# Antibody substitutions against a KTSC domain-containing protein

The target was a KTSC domain-containing protein from Betaproteobacteria.

Target sequence: MRAHIPGIAIALTVGITGAAQAETVNVKYRGVLDLAPFQCESINRSSLVTRVCYDRKEQYMVIGLQGTYYHYCEIDAGTVSALRGAESMGRFYNSNIKGRFDCRTNRVPTYT

Starting Fv, numbered sequentially along its heavy (H:) and light (L:) chains: VH: QVQLVESGGGVVQPGRSLRLSCAASGFTFSDYDMHWVRQTTGKGLEWVAIITDDGDIQYYADSVKGRLTISRDNSKNTLYLQMNSLRVEDTALYYCARTDIKGHGPPLLLDIWGQGTMVTVSS VL: DIQMTQSPSTLSASVGDRVTITCRASQSIGSFLAWYQQKPGKAPNLLIYKASTLQSGVPSRFSGSGSGTEFTLTISSLQPDDFATYYCQQIRKRATFGQGTRVEIK

Co-folded model of the target and the binder:
Amino acid sequence: MRAHIPGIAIALTVGITGAAQAETVNVKYRGVLDLAPFQCESINRSSLVTRVCYDRKEQYMVIGLQGTYYHYCEIDAGTVSALRGAESMGRFYNSNIKGRFDCRTNRVPTYT
Amino acid sequence: QVQLVESGGGVVQPGRSLRLSCAASGFTFSDYDMHWVRQTTGKGLEWVAIITDDGDIQYYADSVKGRLTISRDNSKNTLYLQMNSLRVEDTALYYCARTDIKGHGPPLLLDIWGQGTMVTVSS
Amino acid sequence: DIQMTQSPSTLSASVGDRVTITCRASQSIGSFLAWYQQKPGKAPNLLIYKASTLQSGVPSRFSGSGSGTEFTLTISSLQPDDFATYYCQQIRKRATFGQGTRVEIK
Repeated sequence: MRAHIPGIAIALTVGITGAAQAETVNVKYRGVLDLAPFQCESINRSSLVTRVCYDRKEQYMVIGLQGTYYHYCEIDAGTVSALRGAESMGRFYNSNIKGRFDCRTNRVPTYT
Repeated sequence: QVQLVESGGGVVQPGRSLRLSCAASGFTFSDYDMHWVRQTTGKGLEWVAIITDDGDIQYYADSVKGRLTISRDNSKNTLYLQMNSLRVEDTALYYCARTDIKGHGPPLLLDIWGQGTMVTVSS
Repeated sequence: DIQMTQSPSTLSASVGDRVTITCRASQSIGSFLAWYQQKPGKAPNLLIYKASTLQSGVPSRFSGSGSGTEFTLTISSLQPDDFATYYCQQIRKRATFGQGTRVEIK
């Protein structure tokens, strides 16, 4: 049986020094990505947005939409902050992010 | 078998319009982003346009913006390129191509190509 | 835009020769490079992605190497089926292709 879940995320919640060092997710059109460079926030208040991860240095966002991870490139910190503070994160995403900052046309970070 | 077949090419005068079609078979068309790529002897391969799997979002090369329009009809398994205000520089063999969805980077890797349809723009 | 420059433009070789084709990027693209093979009268076929990973079904005589701005495609022992034009493609930011290298029979 092949798993359809596109990636393995291991999150450690208790244990002060035990950061989730090896946490990875499978990002659509990118593959398996190590989340260590990202500041991630789990989202419980949105039916669409389940997680927001941002690498400010690379201006690179990885966003969970109902458990599937997508990536956005050359996205400024102000837009990500506005998403995190939006009354409706789903509407903000659809109106301001979807179709913009697309890694099809913007620079993709080269994590090694 | 997985196949893409382009049609609609021909010889047209500058300033005229032409519509290319690409018929897809052997795979679930609506799962894939699709591309147009063109080829000339002088410039080689040049990406033209991409459309997302649901048809909602399109991107274009700067050289064709405002003149060429990519679209798709998922119920007919068909990709289109509407070509308006054609220029001599648009003379090329036009391929449709399918995105490799295995996640090897941005959706710009092209694993299945058609055989192309020739567009010649001349007076 | 990221320009891709291939060298040589044309290469004459005999069956059994080792062939090396170079692709240079105008700025770093990491490992976001693909190689395509195009035989006369046919569409391109994907050979290599991530600079060095062979696409399924590609013979092991093909290999890719490099990162950053310098990349090579090597055919260790040229076969009759390998006479074709080879293109590199960067996918770091909007796809751009090299101008191609035509490998001809000597």

All structures and effects on binding were computed, and none was tested experimentally.

## 1. Candidate H:D56P

The first substitution replaced H:D56, a CDR-H2 aspartate that formed a salt bridge with target K98. Predicted affinity decreased, and the starting design remained the template. The complex could not be modelled reliably, but proline cannot pair with lysine and restricts the backbone, so either lost charge or loop distortion may have been responsible.

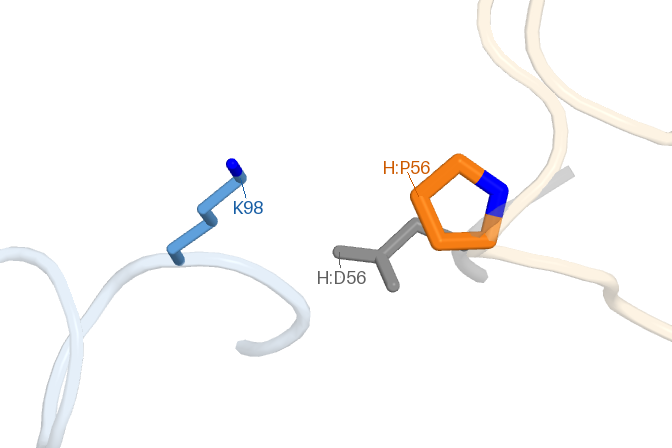
H:D56P near target K98, with the old side chain in gray, the new one in orange and target residues in blue. Dashes in these pictures mark polar contacts in a single prediction; the description keeps to bonds found in a majority of the models.

## 2. Candidate L:S28T/L:G30N/L:I91L

In CDR-L1, L:G30 only grazed target T110, while L:S28, like L:I91 in CDR-L3, had no persistent contact. Computed binding was essentially unchanged, and the template was kept. L:N30 still only brushed T110 and the other replacements stayed uninvolved, suggesting that these positions were peripheral.

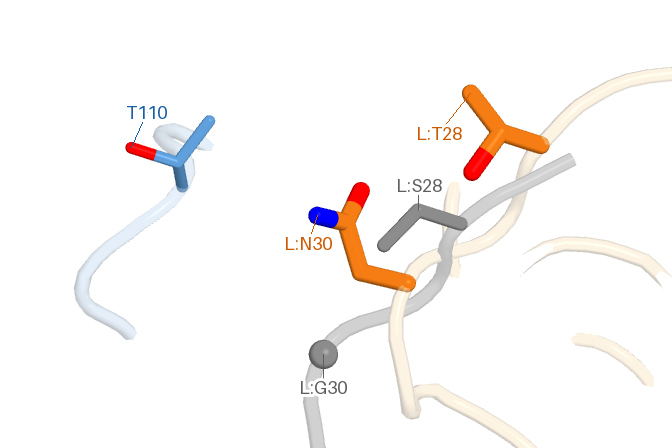
L:G30N and L:S28T with target T110.

## 3. Candidate H:I101S

This substitution put a small polar residue in place of H:I101, which lay against target Y29 from CDR-H3. The candidate performed about as well as the template in silico and was not adopted. Serine made no lasting contact, so the isoleucine's packing had apparently contributed little.

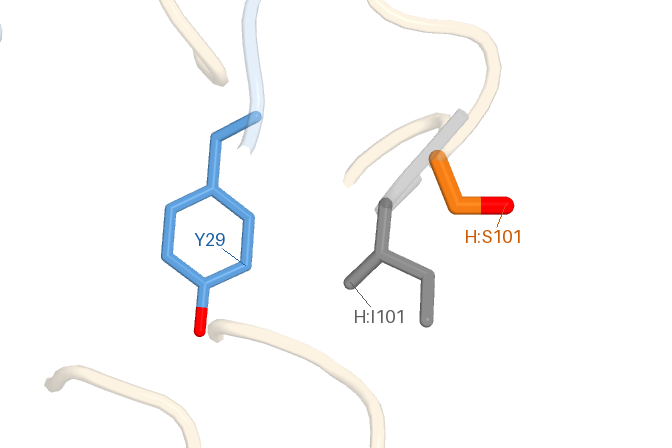
H:I101S beside target Y29.

## 4. Candidate L:F32R

The ring of L:F32, in CDR-L1, rested on target V108 and T110. Exchanging it for arginine was predicted to diminish binding, and the template stood. No dependable binding mode emerged, although a charged group is plausibly a poor partner for the methyl groups of valine and threonine.

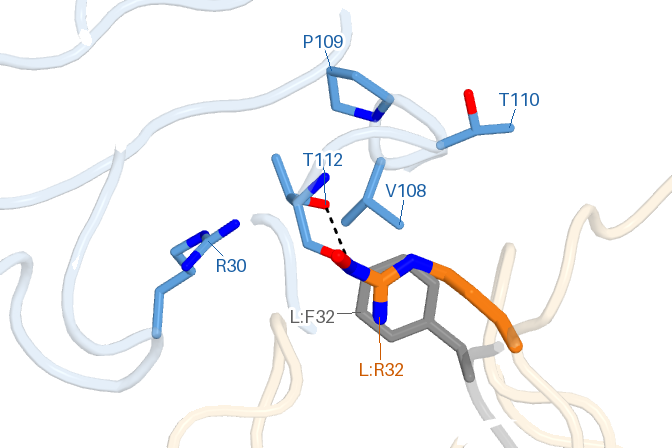
L:F32R with target R30, V108, P109, T110 and T112.

## 5. Candidate H:G103D/L:Q27R/L:K93E

H:G103 in CDR-H3 lightly touched target R30 and G31, and L:Q27 in CDR-L1 had no regular partner. L:K93 in CDR-L3 formed a salt bridge with target E74 and lay against N106 and R107. Computed binding went down, and the candidate was discarded. Its position on the target was uncertain. Placing glutamate near E74 could have turned attraction into repulsion, but that substitution was not tested alone.

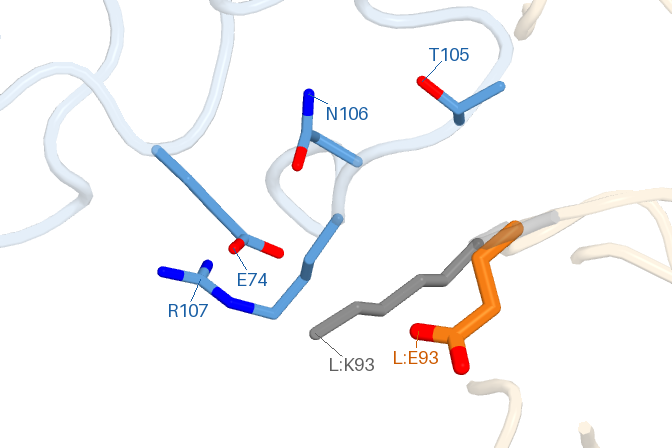
L:K93E with target E74, T105, N106 and R107.

## 6. Candidate H:I57F/H:H104R/L:I29M

H:I57 in CDR-H2 packed against target G99, whereas H:H104 in CDR-H3 and L:I29 in CDR-L1 made only glancing contact with target R30 and T110, respectively. Predicted affinity increased, and this candidate became the template.

H:F57 covered target K98 as well as G99, and the unchanged H:T52 now met target R104. Neither H:R104 nor L:M29 held a stable contact. An aromatic ring suits the flat backbone at a glycine and the aliphatic stem of a lysine, which offered a plausible explanation, though the substitutions could not be credited separately.

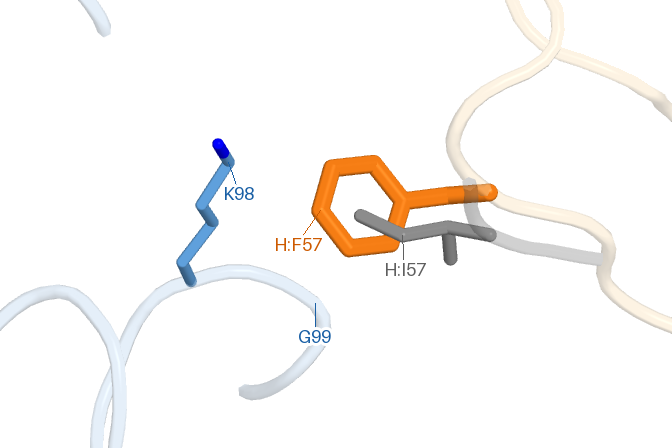
H:I57F with target K98 and G99.

## 7. Candidate H:P106R/H:L108G/L:F32L

In the new template's CDR-H3, H:P106 had no consistent contact and H:L108 just reached target R104. L:F32 lay across target V108, T110 and T112. Together the substitutions were predicted to boost binding greatly, and all were carried forward.

H:R106 packed against target R30 and hydrogen-bonded to its backbone, despite their like charges. Its neighbours also engaged the target: H:R104 met Y29, the H:G105 backbone hydrogen-bonded to H71, and H:P107 met V108. H:G108 remained marginal, L:L32 only skimmed target residues 108–110 and 112, and L:R92 lost a hydrogen bond to the V108 backbone. Removing a proline and adding a glycine may have freed CDR-H3 to settle against the target, outweighing the lighter contact from the light chain.

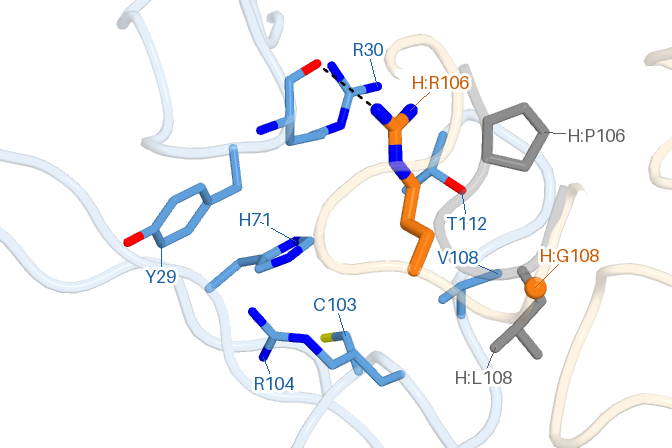
H:P106R and H:L108G near target Y29, R30, H71, R104 and V108, with the old binder laid onto the new pose.

## 8. Candidate L:R92Y

L:R92 in CDR-L3 formed a salt bridge with target E58, lay against the similarly charged R107, and shared a backbone hydrogen bond with V108. The tyrosine variant underperformed in silico, leaving the template in place. It kept the backbone bond and packed against R107, V108 and T110, but the salt bridge was gone. The extra packing apparently could not replace that charge pair.

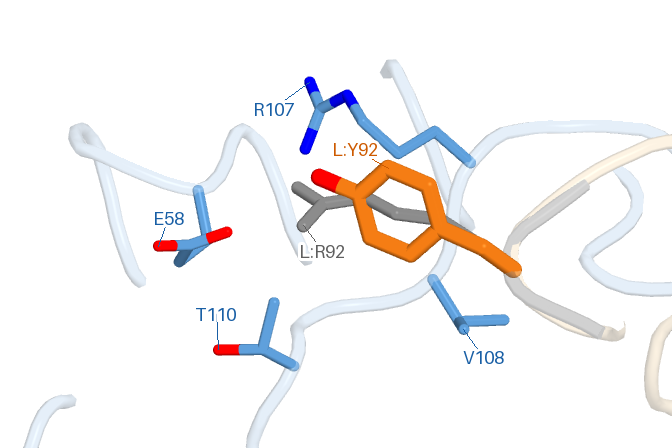
L:R92Y with target E58, R107, V108 and T110.

## 9. Candidate H:F57I/H:R104H/H:R106P

These substitutions restored starting residues where H:F57 covered target K98 and G99, H:R104 met Y29, and H:R106 gripped R30. Predicted affinity fell sharply, so the template was retained.

H:I57 merely brushed target D102, H:H104 made a backbone hydrogen bond to R30, and H:P106 rested on V108. H:Y59 gained packing against target R104 while H:D33 lost it, and the hydrogen bonds from H:G105 to H71 and from L:K50 to T112 disappeared. The removed residues thus seemed important as a group, perhaps partly by positioning their neighbours.

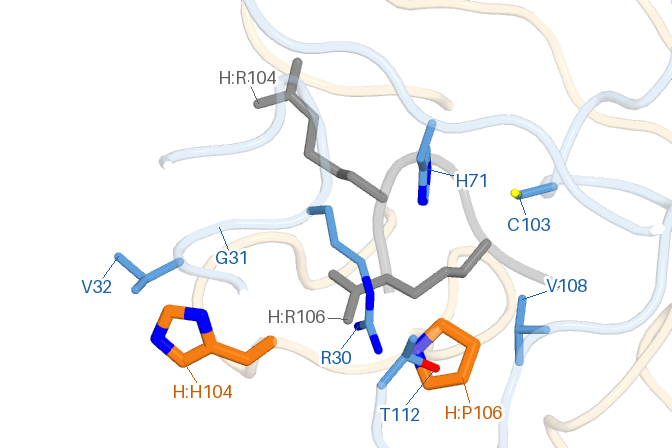
H:R106P and H:R104H near target R30, G31, H71 and V108.

## 10. Candidate L:R92G

Glycine removed the L:R92 side chain, which paired with target E58 and lay along R107. Computed binding went down steeply, and the substitution was rejected. The backbone bond to V108 survived, but the side-chain contacts vanished, as did the packing of H:R106 against target R30. Tyrosine had preserved packing and cost less, suggesting that both charge and bulk mattered here.

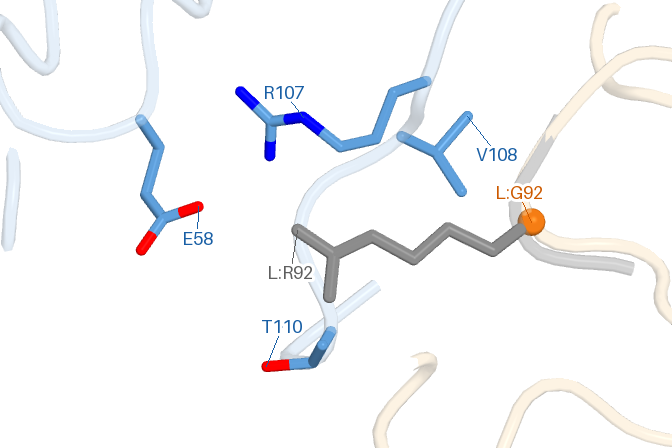
L:R92G with target E58, R107, V108 and T110.

## 11. Candidate H:R106P/L:L32F/L:K93R

In the template, H:R106 held target R30, L:L32 skimmed the target's C-terminal stretch, and L:K93 leaned on R107. This combination was predicted to diminish binding severely and was set aside.

L:F32 packed against target V108, P109, T110 and T112, L:R93 added a salt bridge with E74, and L:R92 regained its hydrogen bond to V108. However, H:P106 contacted V108 instead of R30, and the contacts of H:R104 with Y29, H:G105 with H71 and H:P107 with V108 were lost. The light-chain gains apparently could not offset this disruption of CDR-H3.

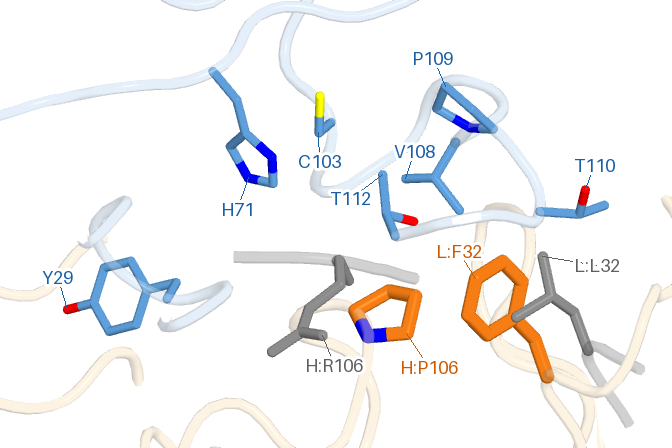
L:L32F and H:R106P near target Y29, H71, V108, P109, T110 and T112.

## 12. Candidate H:D56E

By this stage, H:D56 no longer made a persistent contact with the target. The glutamate variant outperformed the template in silico and replaced it. H:E56 restored the salt bridge with target K98, probably because its additional methylene let the carboxylate reach the lysine in the adjusted complex.

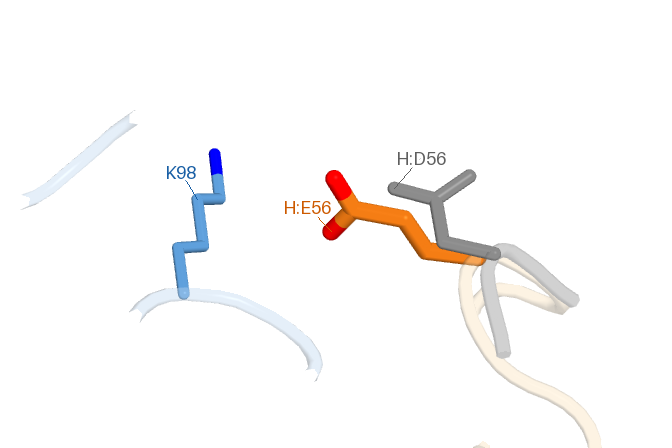
H:D56E with target K98.

## 13. Candidate H:D33L/H:Y59L/H:G105A

H:D33 in CDR-H1 packed against target R104 and formed a salt bridge with it. H:Y59 in CDR-H2 hydrogen-bonded to target D102 and lay against D102 and T105, while the H:G105 backbone bonded to H71. Predicted affinity decreased drastically, and the template was unchanged.

The modelled complex was too uncertain to assign contacts. Leucine offers neither a charge nor a hydroxyl, and alanine may have strained the loop, but the individual effects were unresolved.

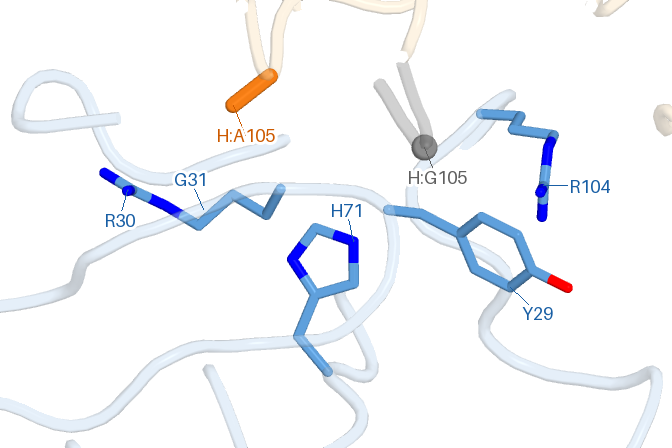
H:G105A near target Y29, R30, G31, H71 and R104, with the variant laid onto the template's pose.

## 14. Candidate H:Q58K/H:R106S/L:L32F

H:Q58 in CDR-H2 had no regular partner, H:R106 engaged target R30, and L:L32 now rested on T110. Computed binding dropped substantially, and the candidate was not retained.

Neither H:K58 nor H:S106 made a stable contact. L:F32 covered target V108, T110 and T112, and L:R92 gained packing and a hydrogen bond at V108. Meanwhile, H:W47 lost target T105, H:R104 lost Y29 and H:G105 lost H71. The echo of candidate 11 suggested that proline's rigidity was not the whole explanation, although both candidates also carried L:L32F.

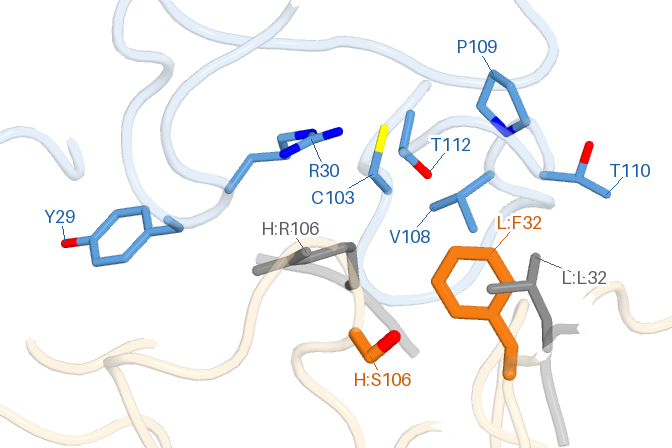
L:L32F and H:R106S near target Y29, R30, V108, T110 and T112.

## The resulting design and the target's preferences

Candidate 12 was the best overall, with a confidently modelled interface and far stronger predicted binding than the starting Fv. It carried H:D56E/H:I57F/H:H104R/H:P106R/H:L108G/L:I29M/L:F32L.

Final sequence: VH: QVQLVESGGGVVQPGRSLRLSCAASGFTFSDYDMHWVRQTTGKGLEWVAIITDDGEFQYYADSVKGRLTISRDNSKNTLYLQMNSLRVEDTALYYCARTDIKGRGRPGLLDIWGQGTMVTVSS VL: DIQMTQSPSTLSASVGDRVTITCRASQSMGSLLAWYQQKPGKAPNLLIYKASTLQSGVPSRFSGSGSGTEFTLTISSLQPDDFATYYCQQIRKRATFGQGTRVEIK

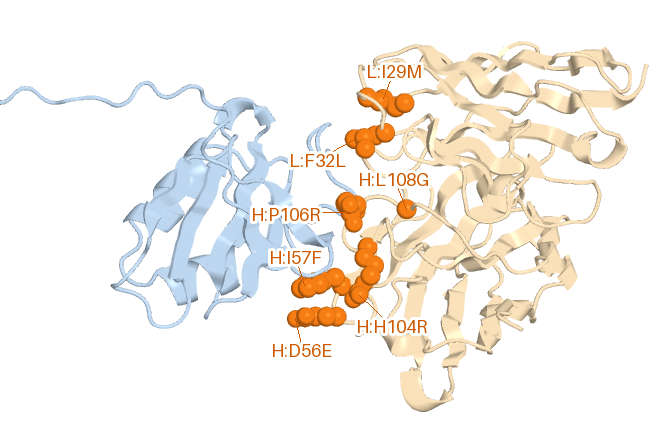
The final complex, with the target in pale blue, the binder in pale orange and side chains that differ from the start as orange spheres.

The predictions favored charge pairs with sufficient reach, most clearly glutamate at H:56 for target K98 and arginine at L:92 for target E58. With evidence only from combined substitutions, they also favored aspartate at H:33 for target R104, an aromatic ring at H:57 over K98 and G99, and tyrosine at H:59 for D102. In CDR-H3, the preferred arrangement was H:R104, H:G105 and H:R106 against target Y29, H71 and R30, accompanied by H:G108 and the modest hydrophobic residue L:L32. Every candidate that replaced H:R106 had far weaker computed binding, though none changed it alone.

The models disfavored proline at H:56, arginine at L:32, tyrosine or glycine at L:92, and combinations that stripped the heavy chain's polar anchors or placed glutamate at L:93. Extra packing on the target's C-terminal stretch did not rescue predicted affinity when CDR-H3 lost its hold on Y29, R30 and H71.